Client: The target is a cytidyltransferase-like domain-containing protein from a Flavobacteriales bacterium: MKEGEDKTAVFSFGRMNPPTTGHGKLIKKVMSVAKKVGGIPMIYPSKTEDKKKNPLTYKTKVEVLTDVFGDVINTNTNIKTPFDVLEYLNKKKFSKVVFVVGSDRVAEFQKNMSKFVESDLENIKDFSVVSAGDRDPDAEGVKGISGSKMREYVKKDKFKKFTVGLMTNNSKLAKKVFKELQKRMK

The starting nanobody, numbered sequentially rather than by an antibody scheme, is: QVQLVESGGGLVQAGGSLKVSCAASGRSFEFLDMAWFRQAPGKEREFVSGILHDGRTKYADSVKGRFTISRDNTKNTVSLQMDSLKPEDTAVYYCAAVYMSLYYGLDEGDMKYWGQGTQVTVSS

Modelled complex:
Amino acid sequence: MKEGEDKTAVFSFGRMNPPTTGHGKLIKKVMSVAKKVGGIPMIYPSKTEDKKKNPLTYKTKVEVLTDVFGDVINTNTNIKTPFDVLEYLNKKKFSKVVFVVGSDRVAEFQKNMSKFVESDLENIKDFSVVSAGDRDPDAEGVKGISGSKMREYVKKDKFKKFTVGLMTNNSKLAKKVFKELQKRMK
Amino acid sequence: QVQLVESGGGLVQAGGSLKVSCAASGRSFEFLDMAWFRQAPGKEREFVSGILHDGRTKYADSVKGRFTISRDNTKNTVSLQMDSLKPEDTAVYYCAAVYMSLYYGLDEGDMKYWGQGTQVTVSS
């Protein structure tokens, strides 16, 4: 309620299933922007679980994310889209919000989320969207290491290729993530 | 909060047509990405068709060319026109929605709001 009063939130959101090095770059950009504007950096992993694009459990996803990025990872809300984050931050009375996204999504989210803030959210007074510098690592058709490519490596039993793209260098976590994905994508 | 109510289901002969509609109540329909899913007895629920907040459409391969999705932002409705119906199209049809997606996809797991479903039965 008063947590966000007169403060700036700088956030991003993603499926992160599993968390990749691309998501790591996005998170570091959120932290950099937050430092620059004096805001609070926040990462909201999607809570969605399914066999297709969200096979990693939320618990394991968060374990990987917090192992690398600690308290920047926000785990106390039921978030499926960035609009849910806006509603949450508005309820927490943040007056200034910055959304950091892949370069391919900036214009779309700036247009639509600004209208949503203006029409539906009374506490957020200043909203902007900032490019992360690269395409969204969860976007369809992203070249290189994407969540989709990582899940493909799991289906093909390619553990070494999988570990190259995984956010964490912790080998025990990497094995846990790989095994969980193998089980849940069946 | 968004509430979704389907209508227009029923019994139709193979080769016939049927239109199902989904009315959304609540705020901010213009920011919703919307989709139709269906579930036949004993089968998993599957994607049928979707329409993004900006009007872009997607179709499952099994319905391409036969089904047409549309939206009417003045009436807060999404409709699915189903032509050349086959017995295999028999299912409960569910409307689903989520605020503007990051992913341009309308996967079942990304949906937040669901209707109660409407039965479509195609007899041979």

Where does it sit?

Consultant: Mostly against target helices bearing Phe83, Glu108, Phe109 and Phe116, with CDR3 also reaching strand residue Phe13 and loop residues Arg15, Thr48 and Lys80. All structures and outcomes here are computed predictions about the interface, not measurements. Each design is compared with its parent, the best design up to that point.

Client: What do Y104G and G109D do in CDR3? Tyr104 hydrogen-bonds to target Arg105 and Glu108, and Gly109's backbone to target Thr48.

Consultant: The predicted effect is neutral, so the parent stays. Gly104 has no lasting contact, and Asp109's backbone bonds to target Lys80. The tyrosine may be dispensable, or the mutations may offset each other.

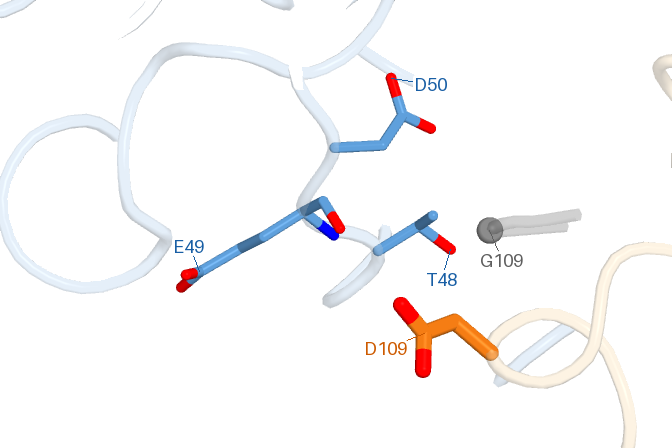
G109D near target Thr48, Glu49 and Asp50, with the old side chain gray, the new one orange and target residues blue. Each close-up shows one of several predicted models, with close polar atoms joined by dashes; the discussion ignores those that don't recur across predictions.

Client: And D107P? This CDR3 aspartate forms salt bridges with target Lys52 and Lys53.

Consultant: It is expected to help, and the design becomes the parent. Pro107 only grazes target Arg15 and Asp50, so its contacts don't explain the gain. Proline may steady the loop.

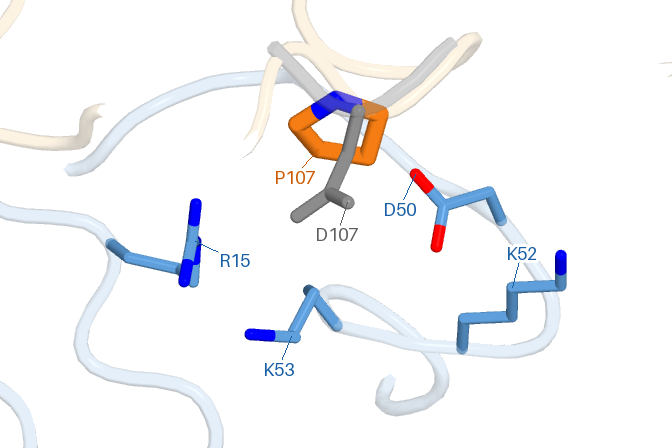
D107P with target Arg15, Asp50, Lys52 and Lys53.

Client: Take V98R with D110E, both in CDR3. Val98 brushes target Lys80 and Thr81, while Asp110 pairs with target Arg15.

Consultant: This is a better predicted binder, and both mutations carry forward. Arg98 rests against target Thr81. Glu110 keeps the salt bridge and adds a hydrogen bond to target Thr48, plausibly through its longer reach. Neither can be credited alone.

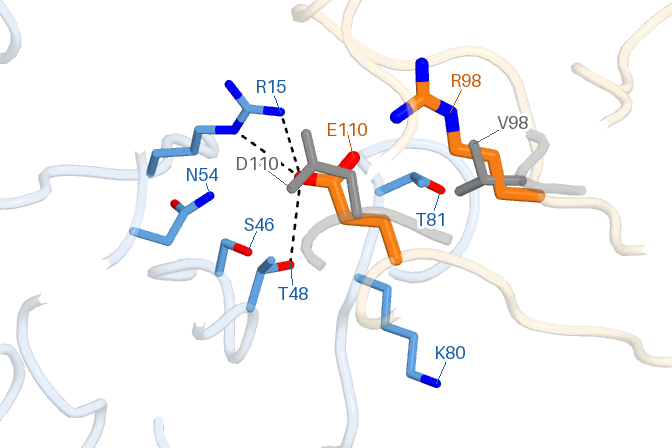
D110E and V98R with target Arg15, Thr48, Lys80 and Thr81.

Client: What about S28E in CDR1, where serine hydrogen-bonds to target Asp120?

Consultant: That is expected to reduce affinity, so Ser28 stays. Glutamate puts a negative charge beside target Asp120, probably trading a hydrogen bond for repulsion.

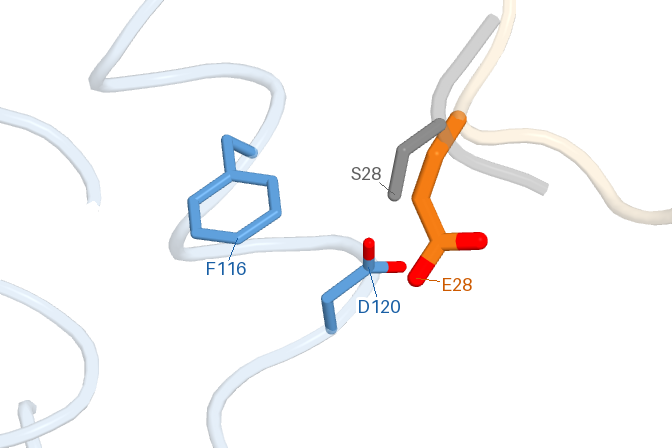
S28E with target Phe116 and Asp120.

Client: How do R98K and L102V fare? Arg98 touches target Thr81. Leu102, in CDR3, nestles among target Phe13, Pro82, Arg105 and Phe109.

Consultant: The predicted effect is negative, and both are dropped. Lys98 makes no stable contact. Val102 keeps a backbone bond to target Arg105 and touches Phe109 and Asp136, but loses Phe13 and Pro82. Either loss of packing could be responsible.

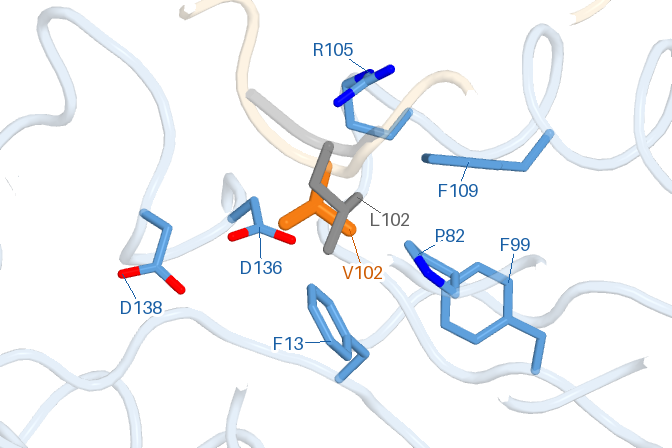
L102V with target Phe13, Pro82, Arg105, Phe109 and Asp136.

Client: Suppose we combine F31Y and P107R. Phe31 in CDR1 lies against target Phe83, Asn112, Lys115 and Phe116, and Pro107 skims target Arg15, Thr48 and Asp50.

Consultant: The pair is predicted to be severely damaging, and the parent stands. Tyr31 loses target Asn112, while Arg107 lies against target Lys53 and near Arg15. Repulsion between positive charges is a likely contributor, though the tyrosine may share the blame.

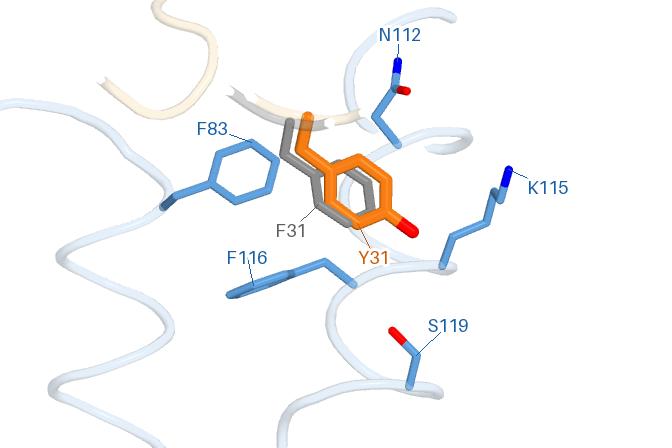
F31Y with target Phe83, Asn112, Lys115 and Phe116.

Client: And K112I? That CDR3 lysine makes salt bridges with target Asp84 and Glu87.

Consultant: It is expected to hurt, so the binder keeps Lys112. Isoleucine touches target Lys80 but cannot pair with the acids, which suggests that the positive charge matters here.

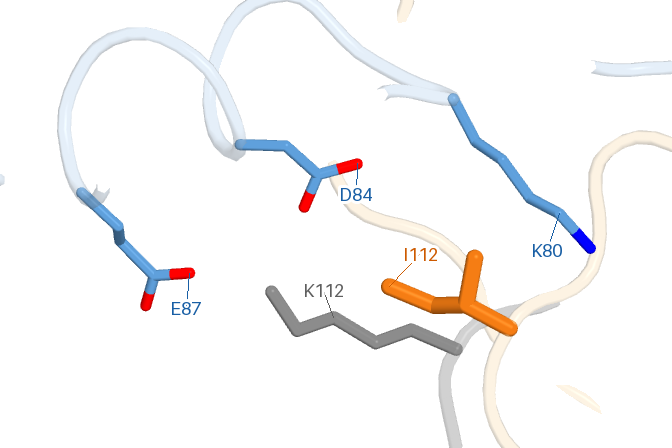
K112I with target Lys80, Asp84 and Glu87.

Client: What does L102V do alone, given leucine's contacts with target Phe13, Pro82, Arg105 and Phe109?

Consultant: It gives a poorer predicted binder, and Leu102 stays. Valine holds target Phe13, Phe109 and the backbone bond, but loses its packing with Pro82 and Arg105. It seems too short to fill this largely hydrophobic pocket.

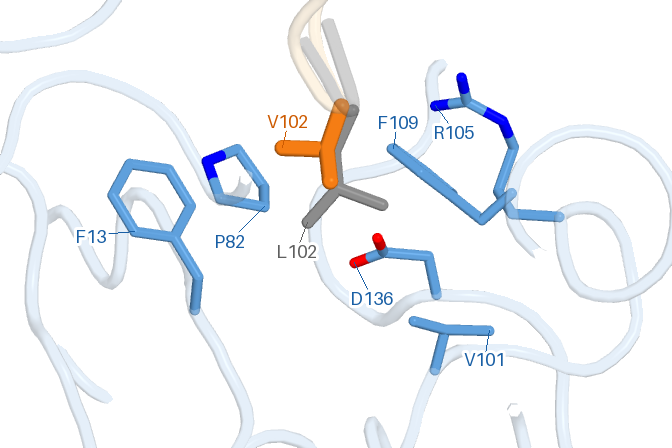
L102V with target Phe13, Pro82, Val101, Arg105 and Phe109.

Client: What about Y104N? In this parent, Tyr104 only brushes target Arg105 and Glu108.

Consultant: The mutation is predicted to be tolerated, without gain, so the parent is unchanged. Asn104 finds no lasting partner. Together with the glycine result, that suggests this side chain contributes little.

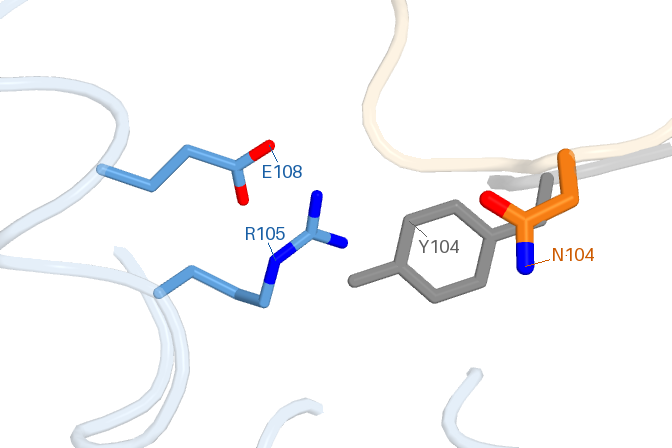
Y104N with target Arg105 and Glu108.

Client: Consider G105D. This CDR3 glycine has no regular contact with the target.

Consultant: Aspartate is expected to enhance affinity, and it joins the parent. It forms a salt bridge with target Arg15, so an idle position now appears to supply a complementary charge.

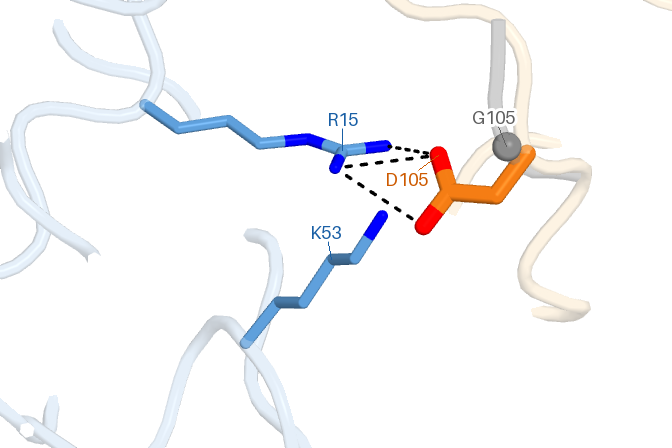
G105D with target Arg15 and Lys53.

Client: How about F31L with M100Q? Phe31 touches target Phe83, Asn112, Lys115 and Phe116. Met100 in CDR3 sits among target Phe83, Glu108, Phe109 and Asn112.

Consultant: Together they are predicted to be advantageous, and both are kept. Leu31 retains target Asn112 and Phe116. Gln100 still lies against target Phe83 and Phe109, but adds hydrogen bonds to Glu108 and Asn112, and a backbone bond to Thr81. Its amide plausibly suits this partly polar spot better than methionine, though the two effects can't be separated.

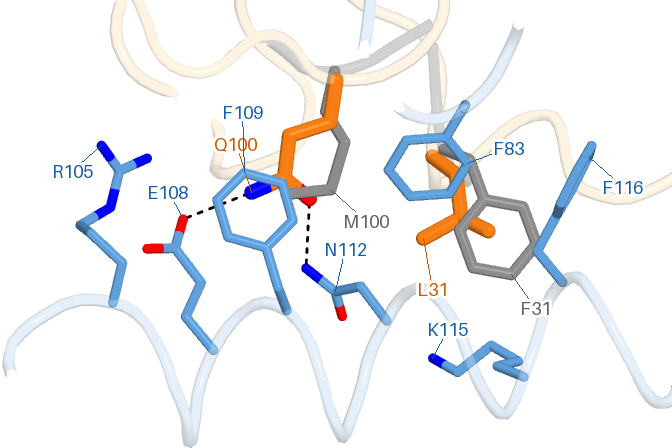
M100Q and F31L with target Phe83, Glu108, Phe109, Asn112 and Phe116.

Client: And R27S with G109Q? Arg27 in CDR1 hydrogen-bonds to the backbone of target Ser119, and Gly109's backbone to target Lys80.

Consultant: Predicted binding is about the same, so neither is adopted. Ser27 bonds to target Asp120, while Gln109 meets target Thr48 and bonds to the Glu49 backbone. These look like even exchanges of polar contacts.

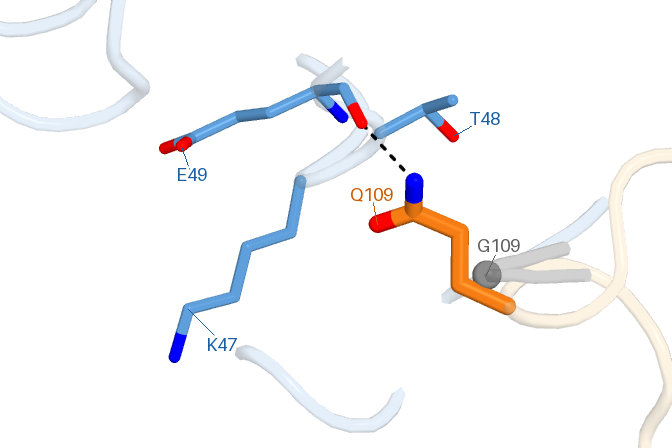
G109Q with target Lys47, Thr48 and Glu49.

Client: What happens with D105Y, where the binder's aspartate pairs with target Arg15?

Consultant: The predicted effect is negative, and Asp105 remains. Tyrosine leans on target Lys53 but gives up the salt bridge. As with the original glycine, the missing charge is the likely weakness.

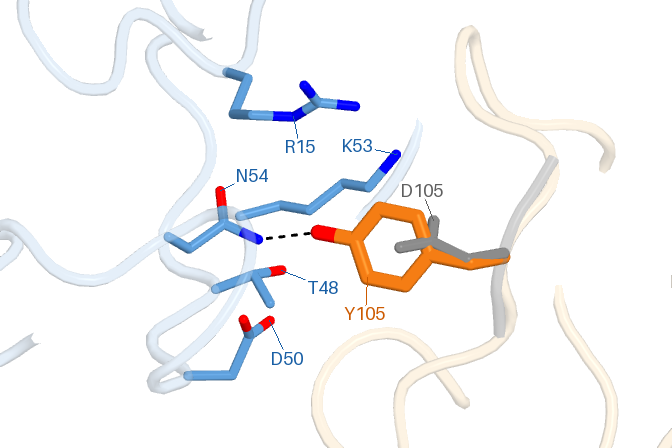
D105Y with target Arg15, Asp50 and Lys53.

Client: Take R27N with Y99R. Arg27 bonds to target Ser119's backbone. Tyr99 in CDR3 lies against target Phe83 and Phe116, its backbone bonding to target Thr81.

Consultant: No real change is expected, and the parent stays. Asn27 only grazes target Ser119 and Asp120. Arg99 keeps both phenylalanine contacts and pairs with target Glu87, perhaps making up for the lost hydrogen bonds.

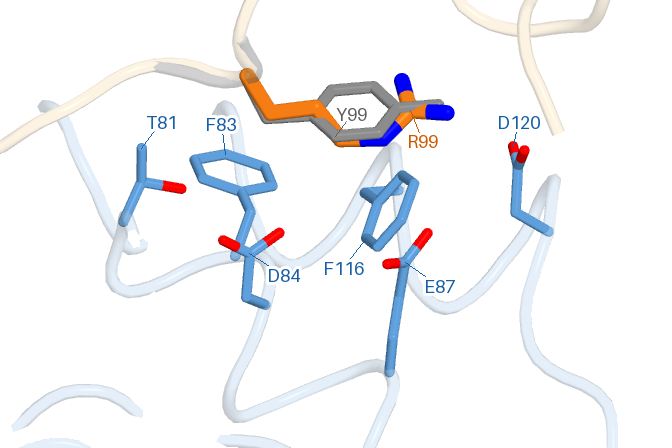
Y99R with target Thr81, Phe83, Glu87 and Phe116.

Client: And Y103D? This CDR3 tyrosine covers target Gly14 and Arg15 and hydrogen-bonds to the latter's backbone.

Consultant: It is expected to reduce affinity, so Tyr103 stays. Asp103 does form a salt bridge with target Arg15, but that apparently cannot replace the ring's packing and the hydrogen bond. Binder Asp105 and Glu110 already pair with that arginine, so another acid may add little.

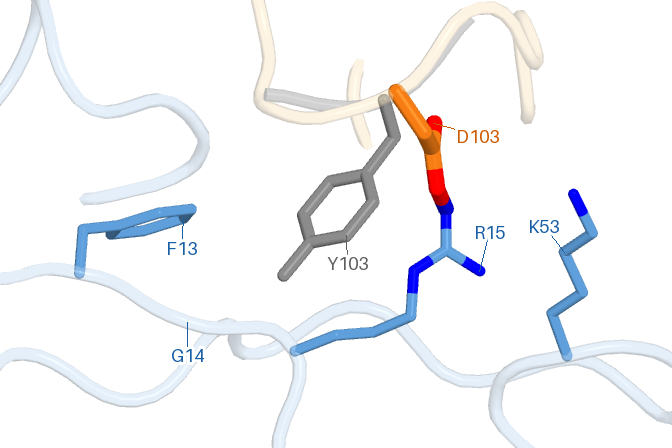
Y103D with target Phe13, Gly14 and Arg15.

Client: What about L31A with E110H? Leu31 touches target Asn112 and Phe116, while Glu110 pairs with target Arg15 and hydrogen-bonds to target Thr48.

Consultant: That is a far poorer predicted binder, and both are rejected. Ala31 merely brushes target Phe83. His110 still touches target Thr48 but loses the salt bridge and hydrogen bond. Lost hydrophobic bulk and lost charge could both contribute.

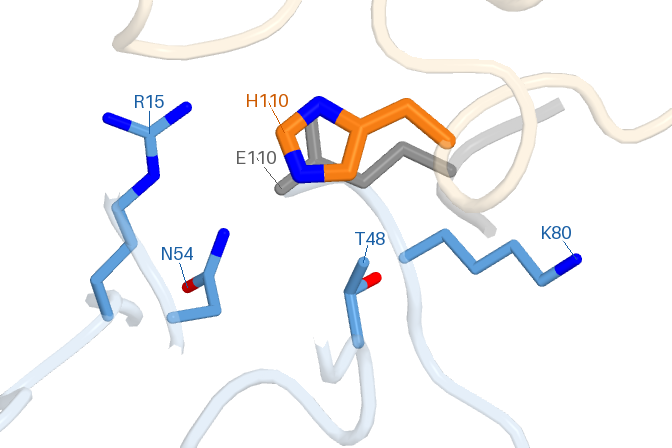
E110H with target Arg15, Thr48, Asn54 and Lys80.

Client: Which design comes out best overall?

Consultant: The one carrying F31L, V98R, M100Q, G105D, D107P and D110E. It is a much better predicted binder than the start, with a confidently modelled interface: QVQLVESGGGLVQAGGSLKVSCAASGRSFELLDMAWFRQAPGKEREFVSGILHDGRTKYADSVKGRFTISRDNTKNTVSLQMDSLKPEDTAVYYCAARYQSLYYDLPEGEMKYWGQGTQVTVSS

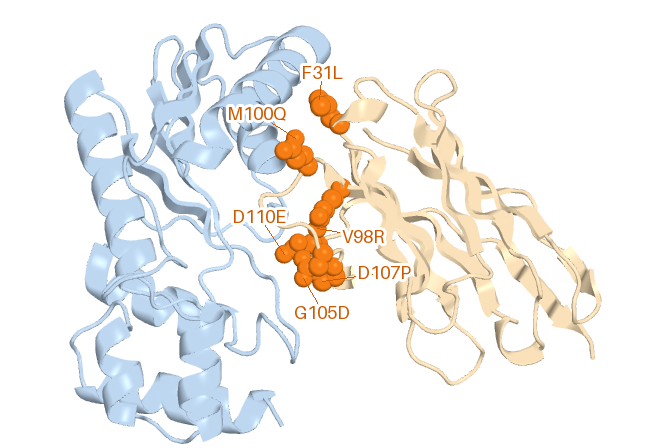
The final complex, with the target pale blue, the binder pale orange and side chains that differ from the start as orange spheres.

Client: So what does this target want from a binder?

Consultant: The predictions favor a CDR3 that combines packing with well-placed charges. That means leucine at 102 against target Phe13 and Phe109, tyrosine at 103 over target Gly14 and Arg15, acids at 105 and 110 facing target Arg15, and lysine at 112 facing target Asp84 and Glu87. They also favor proline at 107 and, in CDR1, serine at 28 beside target Asp120.

With support only from paired mutations, they favor glutamine at 100, where the target's aromatic and polar residues meet, leucine at 31 against target Phe116, and arginine at 98 on target Thr81. Binder positions 27, 99, 104 and 109 appear more forgiving.

They disfavor an acid at 28, shortening Leu102, trading Tyr103's ring for a charge, and neutralizing binder positions 105 or 112. Arginine at 107, alanine or tyrosine at 31 and histidine at 110 are also suspect, though each appears only alongside another mutation.